A lone aspartate is the only charged residue in this binding site, which is otherwise rich in aromatic rings, prolines and glutamines. The target is a Frankiaceae protein annotated as a serine/threonine protein kinase, perhaps just one domain of it, and the binder is a nanobody. All structures and binding outcomes here are computed, and none has been measured.

Target: MAAPAPAPTSAAAPAAKPNPYTATQVCGSGYSQIDRHSLGSAMIYLLYDGSRNCVVTLKSGSGVGVAQAMGAWVQVEGSSTRQSDTGSFQYYAGPVYVTAPGKCVKWGGSHAGSTWTSGWEHCG

Starting nanobody: QVQLQESGGGLVQAGGSLRLSCAASGNTYSFNRMGWYRQAPGKEREFVAAITINGYTIYADSVKGRFTISRDNAKNTVYLQMNSLKPEDTAVYYCASGDQAYWGQGTQVTVSS

Predicted starting complex, target first:
Amino acid sequence: MAAPAPAPTSAAAPAAKPNPYTATQVCGSGYSQIDRHSLGSAMIYLLYDGSRNCVVTLKSGSGVGVAQAMGAWVQVEGSSTRQSDTGSFQYYAGPVYVTAPGKCVKWGGSHAGSTWTSGWEHCG
Amino acid sequence: QVQLQESGGGLVQAGGSLRLSCAASGNTYSFNRMGWYRQAPGKEREFVAAITINGYTIYADSVKGRFTISRDNAKNTVYLQMNSLKPEDTAVYYCASGDQAYWGQGTQVTVSS
Repeated sequence: MAAPAPAPTSAAAPAAKPNPYTATQVCGSGYSQIDRHSLGSAMIYLLYDGSRNCVVTLKSGSGVGVAQAMGAWVQVEGSSTRQSDTGSFQYYAGPVYVTAPGKCVKWGGSHAGSTWTSGWEHCG
Repeated sequence: QVQLQESGGGLVQAGGSLRLSCAASGNTYSFNRMGWYRQAPGKEREFVAAITINGYTIYADSVKGRFTISRDNAKNTVYLQMNSLKPEDTAVYYCASGDQAYWGQGTQVTVSS
């Protein structure tokens, strides 16, 4: 008998498993959430500490603890380089950081085939 | 590619201490999630401890208060300080990165009574 698959296409609605991490624990003390976007099976968080933006994608639900494709990314306006952490992860992707004084950021993430990226936002 | 090399295992008397090290190499984000796992003969591999890039730690209940995971980001090295060792702690200890995407070769810890 094959091990239970962590497939995102499960027909049953299994009980949600608590993620042992919070976005602040991953980004670091001093970071507060300023935005979020749901992927259904995961939540992408944007956090700020007064200086840097941090992005984390955290799993929710039955996929918590099961290694699955995930990503978190952030890019500052004017940069051609995106800060990105992607791979097969059990709990979260990230943290990724940028410093964007007076500039917009574009942030996003992915989980199990679902992907989202913001427009240029939080232009402070 | 991520490479992980454990060291510091050995034979120790019950009640003693050992410090394991895991030297890591790879790209910057490969080290966002680092941990220690162990496998005793005839048992499944089990979680021991994990640490985030910012130093937040999680431990298995069986090792809380006795083991401490730490990291030195300048050296790309993760440590496991093991105190008050018991014969039940005897296992091969593995460093892991990327939530078990990458593993070291393991280091044997043997705790004699």

Numbering runs sequentially along each chain and follows no antibody scheme. Every replacement is made in the nanobody and compared with the current lead, initially the starting design.

Problem: In CDR2, N54 hydrogen-bonds to target Y97 and the backbone of V26 and C27, and rests against G28. Is N54K harmful or helpful?

Solution: Very harmful, the prediction suggests. No reliable binding pose emerges. Lysine is probably too long to reproduce asparagine's close-range bonds.

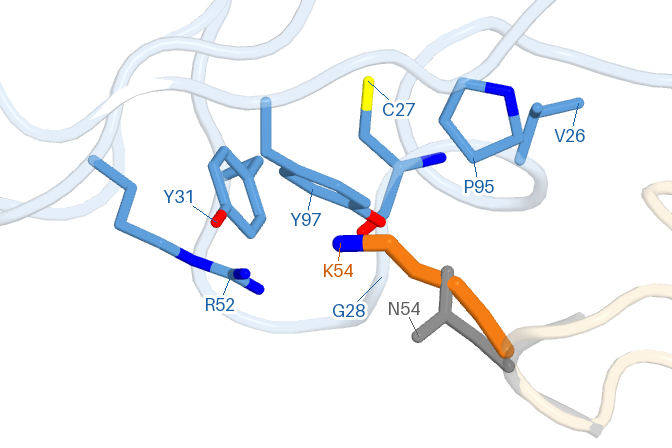
N54K overlaid on the lead's pose near V26, C27, G28 and Y97, with the old side chain gray, the new one orange and target residues blue. Each close-up shows one of several predicted models, with close polar atoms joined by dashes; the discussion ignores those that don't recur across predictions.

Problem: In CDR3, Q100 hydrogen-bonds to target Q90. Is Q100T predicted to strengthen or weaken binding?

Solution: Predicted to strengthen it, so this candidate becomes the current lead. Threonine only grazes Q90, so contacts do not explain the gain. Its compact, branched shape may suit the loop.

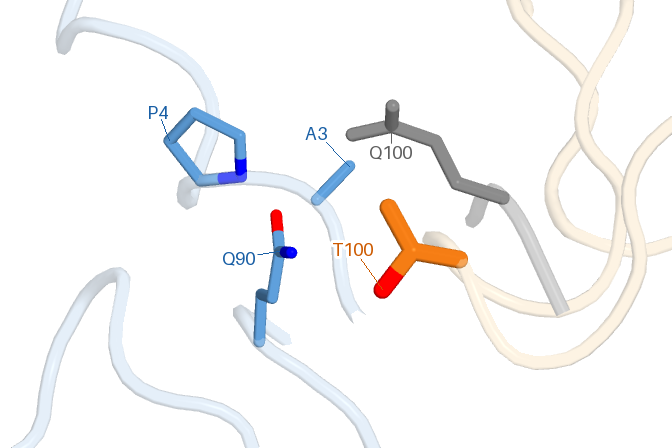
Q100T with target A3, P4 and Q90.

Problem: R33 in CDR1 forms a salt bridge with target D85, lies against F89 and Y92, and bonds to the backbone of Y92 and G94. Could you help me understand how R33W affects recognition?

Solution: Predicted recognition suffers badly, with no dependable pose. Tryptophan could pack against the rings, but it offers D85 no positive charge, a likely cause.

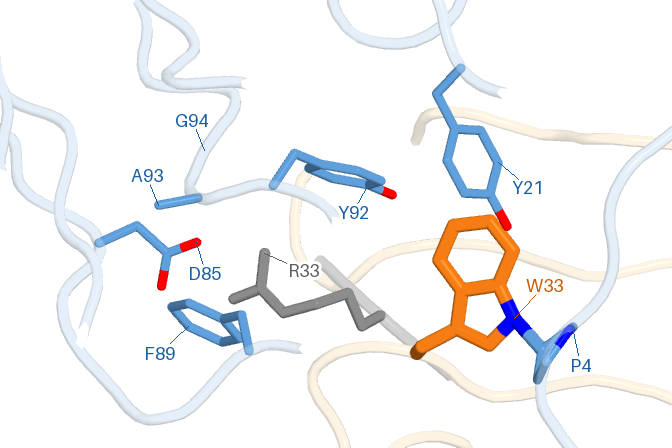
R33W with target D85, F89, Y92 and G94.

Problem: Y29 in CDR1 hydrogen-bonds to target Q83 and covers S84, D85 and V96. Is Y29A harmful or helpful?

Solution: Harmful, according to the model. Alanine keeps no consistent contact, and nanobody N32 loses its bonds to target D85 and the P95 backbone. Tyrosine may therefore help position its neighbour too.

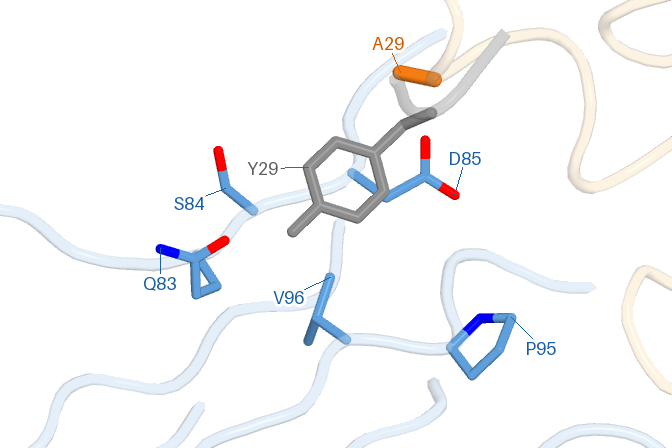
Y29A with target Q83, S84, D85 and V96.

Problem: T52 in CDR2 sits against target Y21. Is T52V expected to strengthen or weaken binding?

Solution: Expected to weaken it greatly, and the model finds no convincing pose. Valine has nearly the same shape, so threonine's hydroxyl may matter, perhaps by organising CDR2.

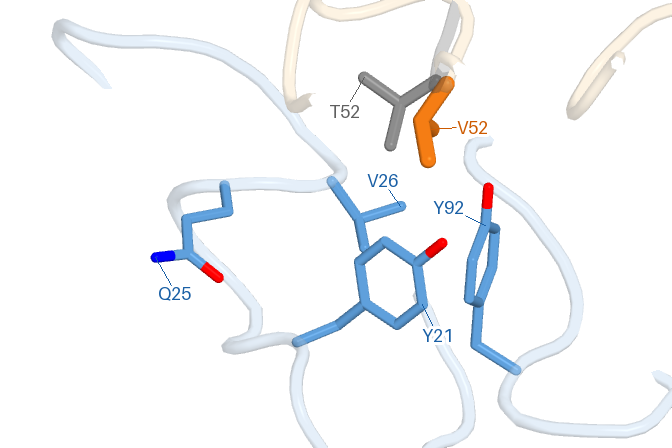
T52V overlaid on the lead's pose near target Y21, Q25, V26 and Y92.

Problem: I58 in CDR2 presses on target P20 and Y21. What does I58T do to recognition?

Solution: Modelled recognition falls sharply, leaving the pose uncertain. A smaller, more polar side chain probably covers these two rings poorly.

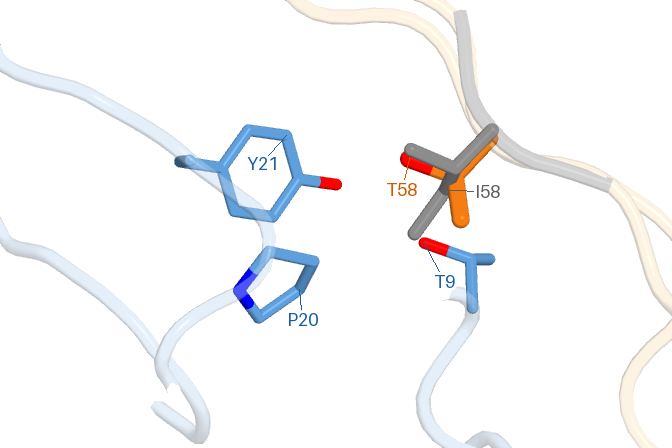
I58T overlaid on the lead's pose near target P20 and Y21.

Problem: Y56 in CDR2 lies against target Y21 and Q25 and hydrogen-bonds to Q25. Is Y56R harmful or helpful?

Solution: Very harmful in the prediction, which settles on no trustworthy pose. Arginine can donate hydrogen bonds, but likely cannot replace the aromatic ring's fit.

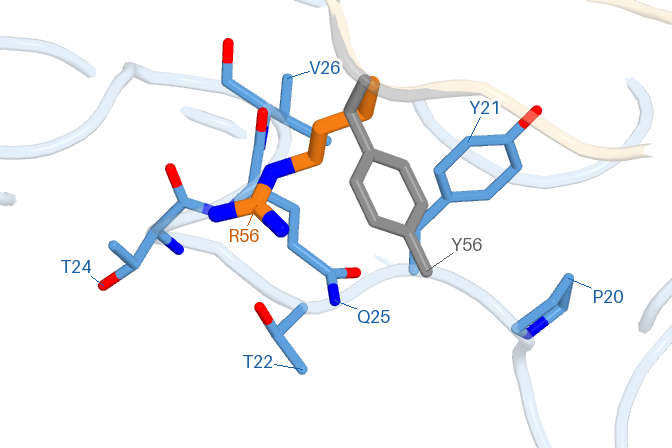
Y56R overlaid on the lead's pose near target Y21 and Q25.

Problem: N54 bonds to target Y97 and the backbone of V26 and C27. Is N54D predicted to strengthen or weaken binding?

Solution: Predicted to weaken it severely, with no credible pose. Aspartate matches asparagine's size but cannot donate hydrogen bonds to backbone carbonyls. Together with the lysine result, this suggests a need for a short, neutral amide.

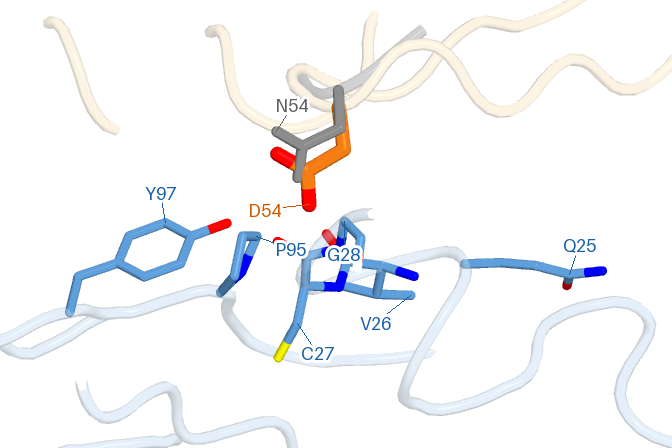
N54D overlaid on the lead's pose near target V26, C27, G28 and Y97.

Problem: A50 in CDR2 just brushes target Y21. I wonder how A50I affects recognition?

Solution: Computed recognition suffers heavily, and the pose becomes unreliable. There may be too little room here for isoleucine.

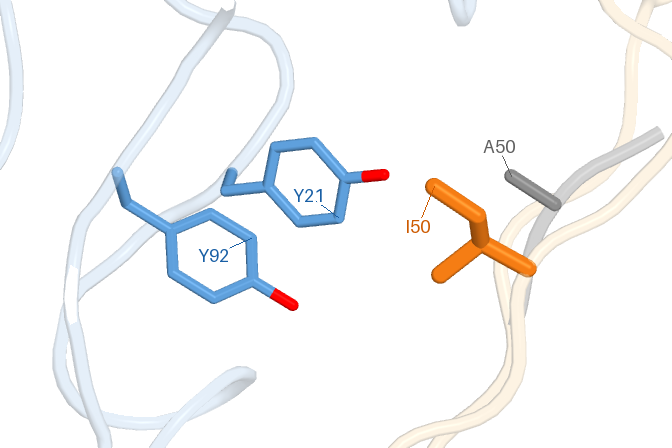
A50I with target Y21 and Y92.

Problem: G98 in CDR3 makes only glancing contact with target S88 and F89. Is G98D harmful or helpful?

Solution: Helpful, by the prediction, and the candidate takes over as current lead, keeping Q100T. Aspartate now packs against F89. The added contact may account for the gain, or replacing glycine may steady the loop.

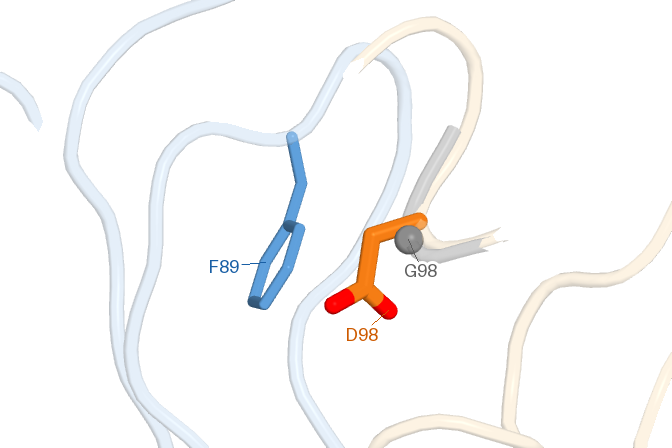
G98D with target F89.

Problem: D99 in CDR3 rests on target Q90 and hydrogen-bonds to its backbone. Is D99G expected to strengthen or weaken binding?

Solution: Expected to weaken it. Glycine scarcely reaches Q90, and the nanobody changes position. Losing the bond and loosening the loop could both contribute.

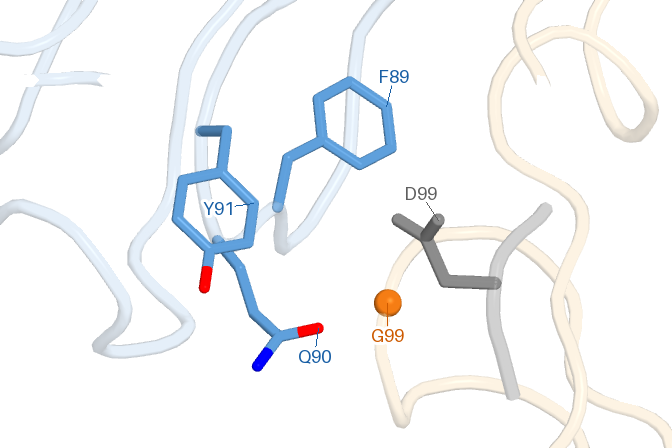
D99G with target F89, Q90 and Y91.

Problem: I53 in CDR2 leans on target P95. Could you explain the effect of I53L on recognition?

Solution: Predicted recognition looks essentially the same, and the current lead keeps isoleucine. Leucine also meets P95, so either hydrophobic shape seems to serve.

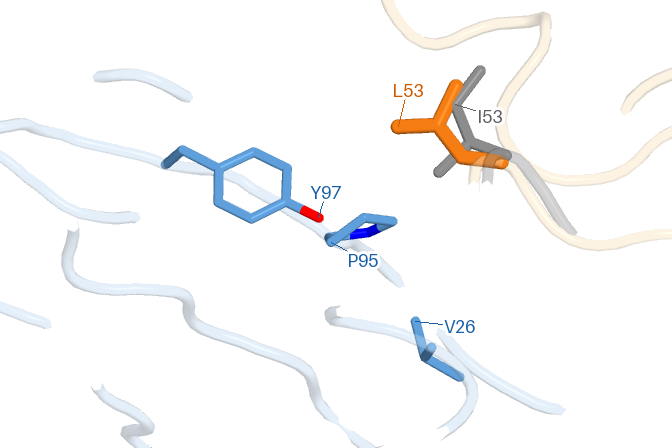
I53L with target V26, P95 and Y97.

Problem: T100 in CDR3 lightly touches target Q90. Is T100S harmful or helpful?

Solution: Very harmful, as modelled. The pose moves and serine makes no lasting contact. So slight a lost contact hardly explains this, though threonine's methyl group may help shape CDR3.

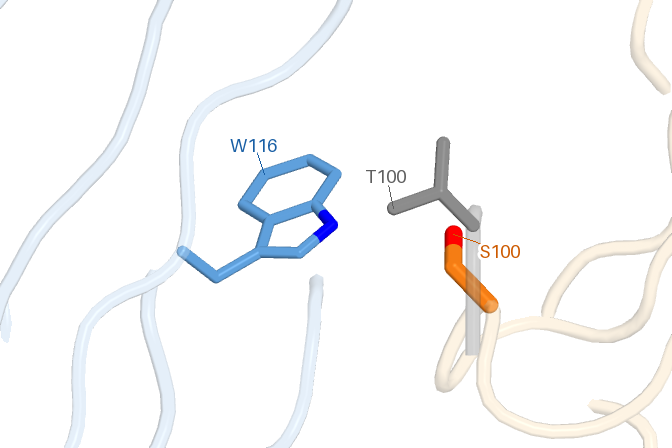
T100S with the earlier binder overlaid on the new pose, near target W116.

Problem: Y56 packs against target Y21 and Q25, with a hydrogen bond to the latter. Is Y56L predicted to strengthen or weaken binding?

Solution: Predicted to weaken it greatly, with no secure pose. Leucine is hydrophobic but lacks both ring and hydroxyl. Given the arginine result, the site may need tyrosine's combination of the two.

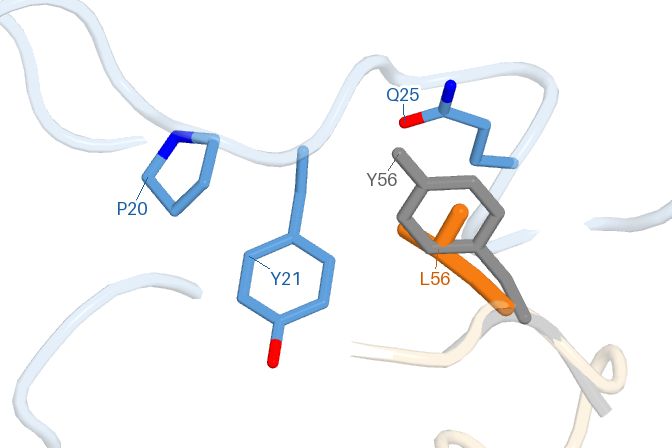
Y56L overlaid on the lead's pose near target P20, Y21 and Q25.

Problem: R33 pairs with target D85, packs against F89 and Y92, and bonds to the G94 backbone. How does R33W affect recognition now that the current lead carries G98D?

Solution: Predicted recognition again suffers badly, without a dependable pose. The extra CDR3 contact apparently cannot make up for arginine's interactions.

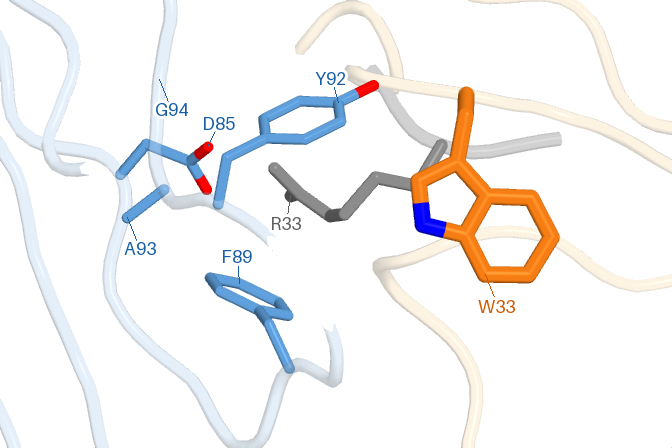
R33W overlaid on the lead's pose near target D85, F89, Y92 and G94.

Problem: Y29 bonds to target Q83 and lies across S84, D85 and V96. Is Y29F harmful or helpful?

Solution: Very harmful, the model indicates. The nanobody shifts and phenylalanine holds no stable contact. Both phenylalanine and alanine lack the hydroxyl, which points to the Q83 bond, although the contacts do not explain why keeping the ring costs more.

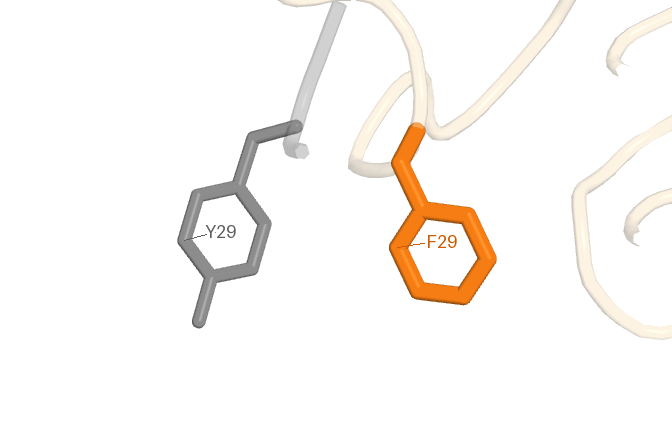
Y29F with the earlier binder overlaid on the new pose, and no target residue near enough to draw.

Problem: T100 has only a faint contact with target Q90. Is T100P expected to strengthen or weaken binding?

Solution: Expected to weaken it greatly. The pose changes and proline finds no regular partner. Proline restricts the backbone, and since serine and glutamine also trail threonine, this position may act through loop shape.

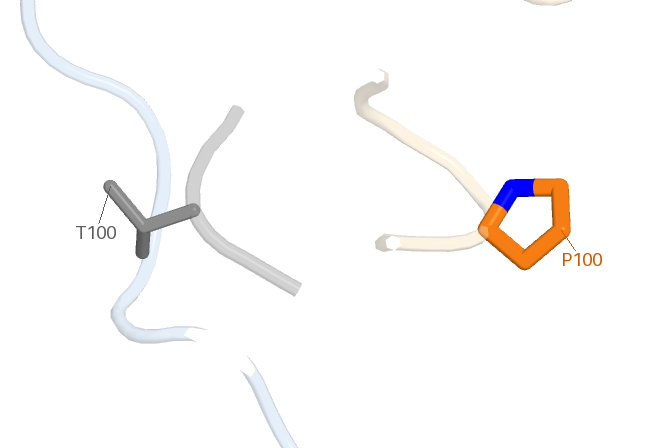
T100P with the earlier binder overlaid on the new pose, and no target residue near enough to draw.

The best design overall is G98D+Q100T. It is predicted to bind far better than the starting nanobody, with a confidently modelled interface.

Final nanobody: QVQLQESGGGLVQAGGSLRLSCAASGNTYSFNRMGWYRQAPGKEREFVAAITINGYTIYADSVKGRFTISRDNAKNTVYLQMNSLKPEDTAVYYCASDDTAYWGQGTQVTVSS

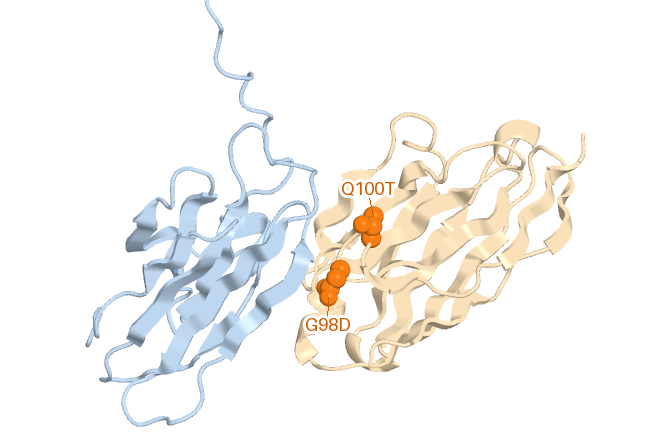
The final complex, with the target pale blue, the nanobody pale orange and the G98D+Q100T side chains as orange spheres.

For this target, the predictions favor keeping the polar contacts of CDR1. Nanobody R33 supplies a positive charge for target D85, and Y29 offers a ring and hydroxyl beside target Q83. Nanobody N32, never replaced, bonds to target D85, Y92 and G94.

In CDR2, they favor a neutral amide at 54 for the target's V26 and C27 backbone. Around target Y21, they favor a small residue at 50, threonine at 52, tyrosine at 56 and hydrophobic isoleucine at 58. Position 53 accepts isoleucine or leucine against target P95. In CDR3, the preference is aspartate at 98 and 99, against target F89 and Q90, followed by threonine at 100.

The predictions argue against charge at 54, bulk at 50, tryptophan at 33, glycine at 99 and proline at 100. Even conservative replacements deserve caution, since Y29F, T52V and T100S each carry a large predicted cost.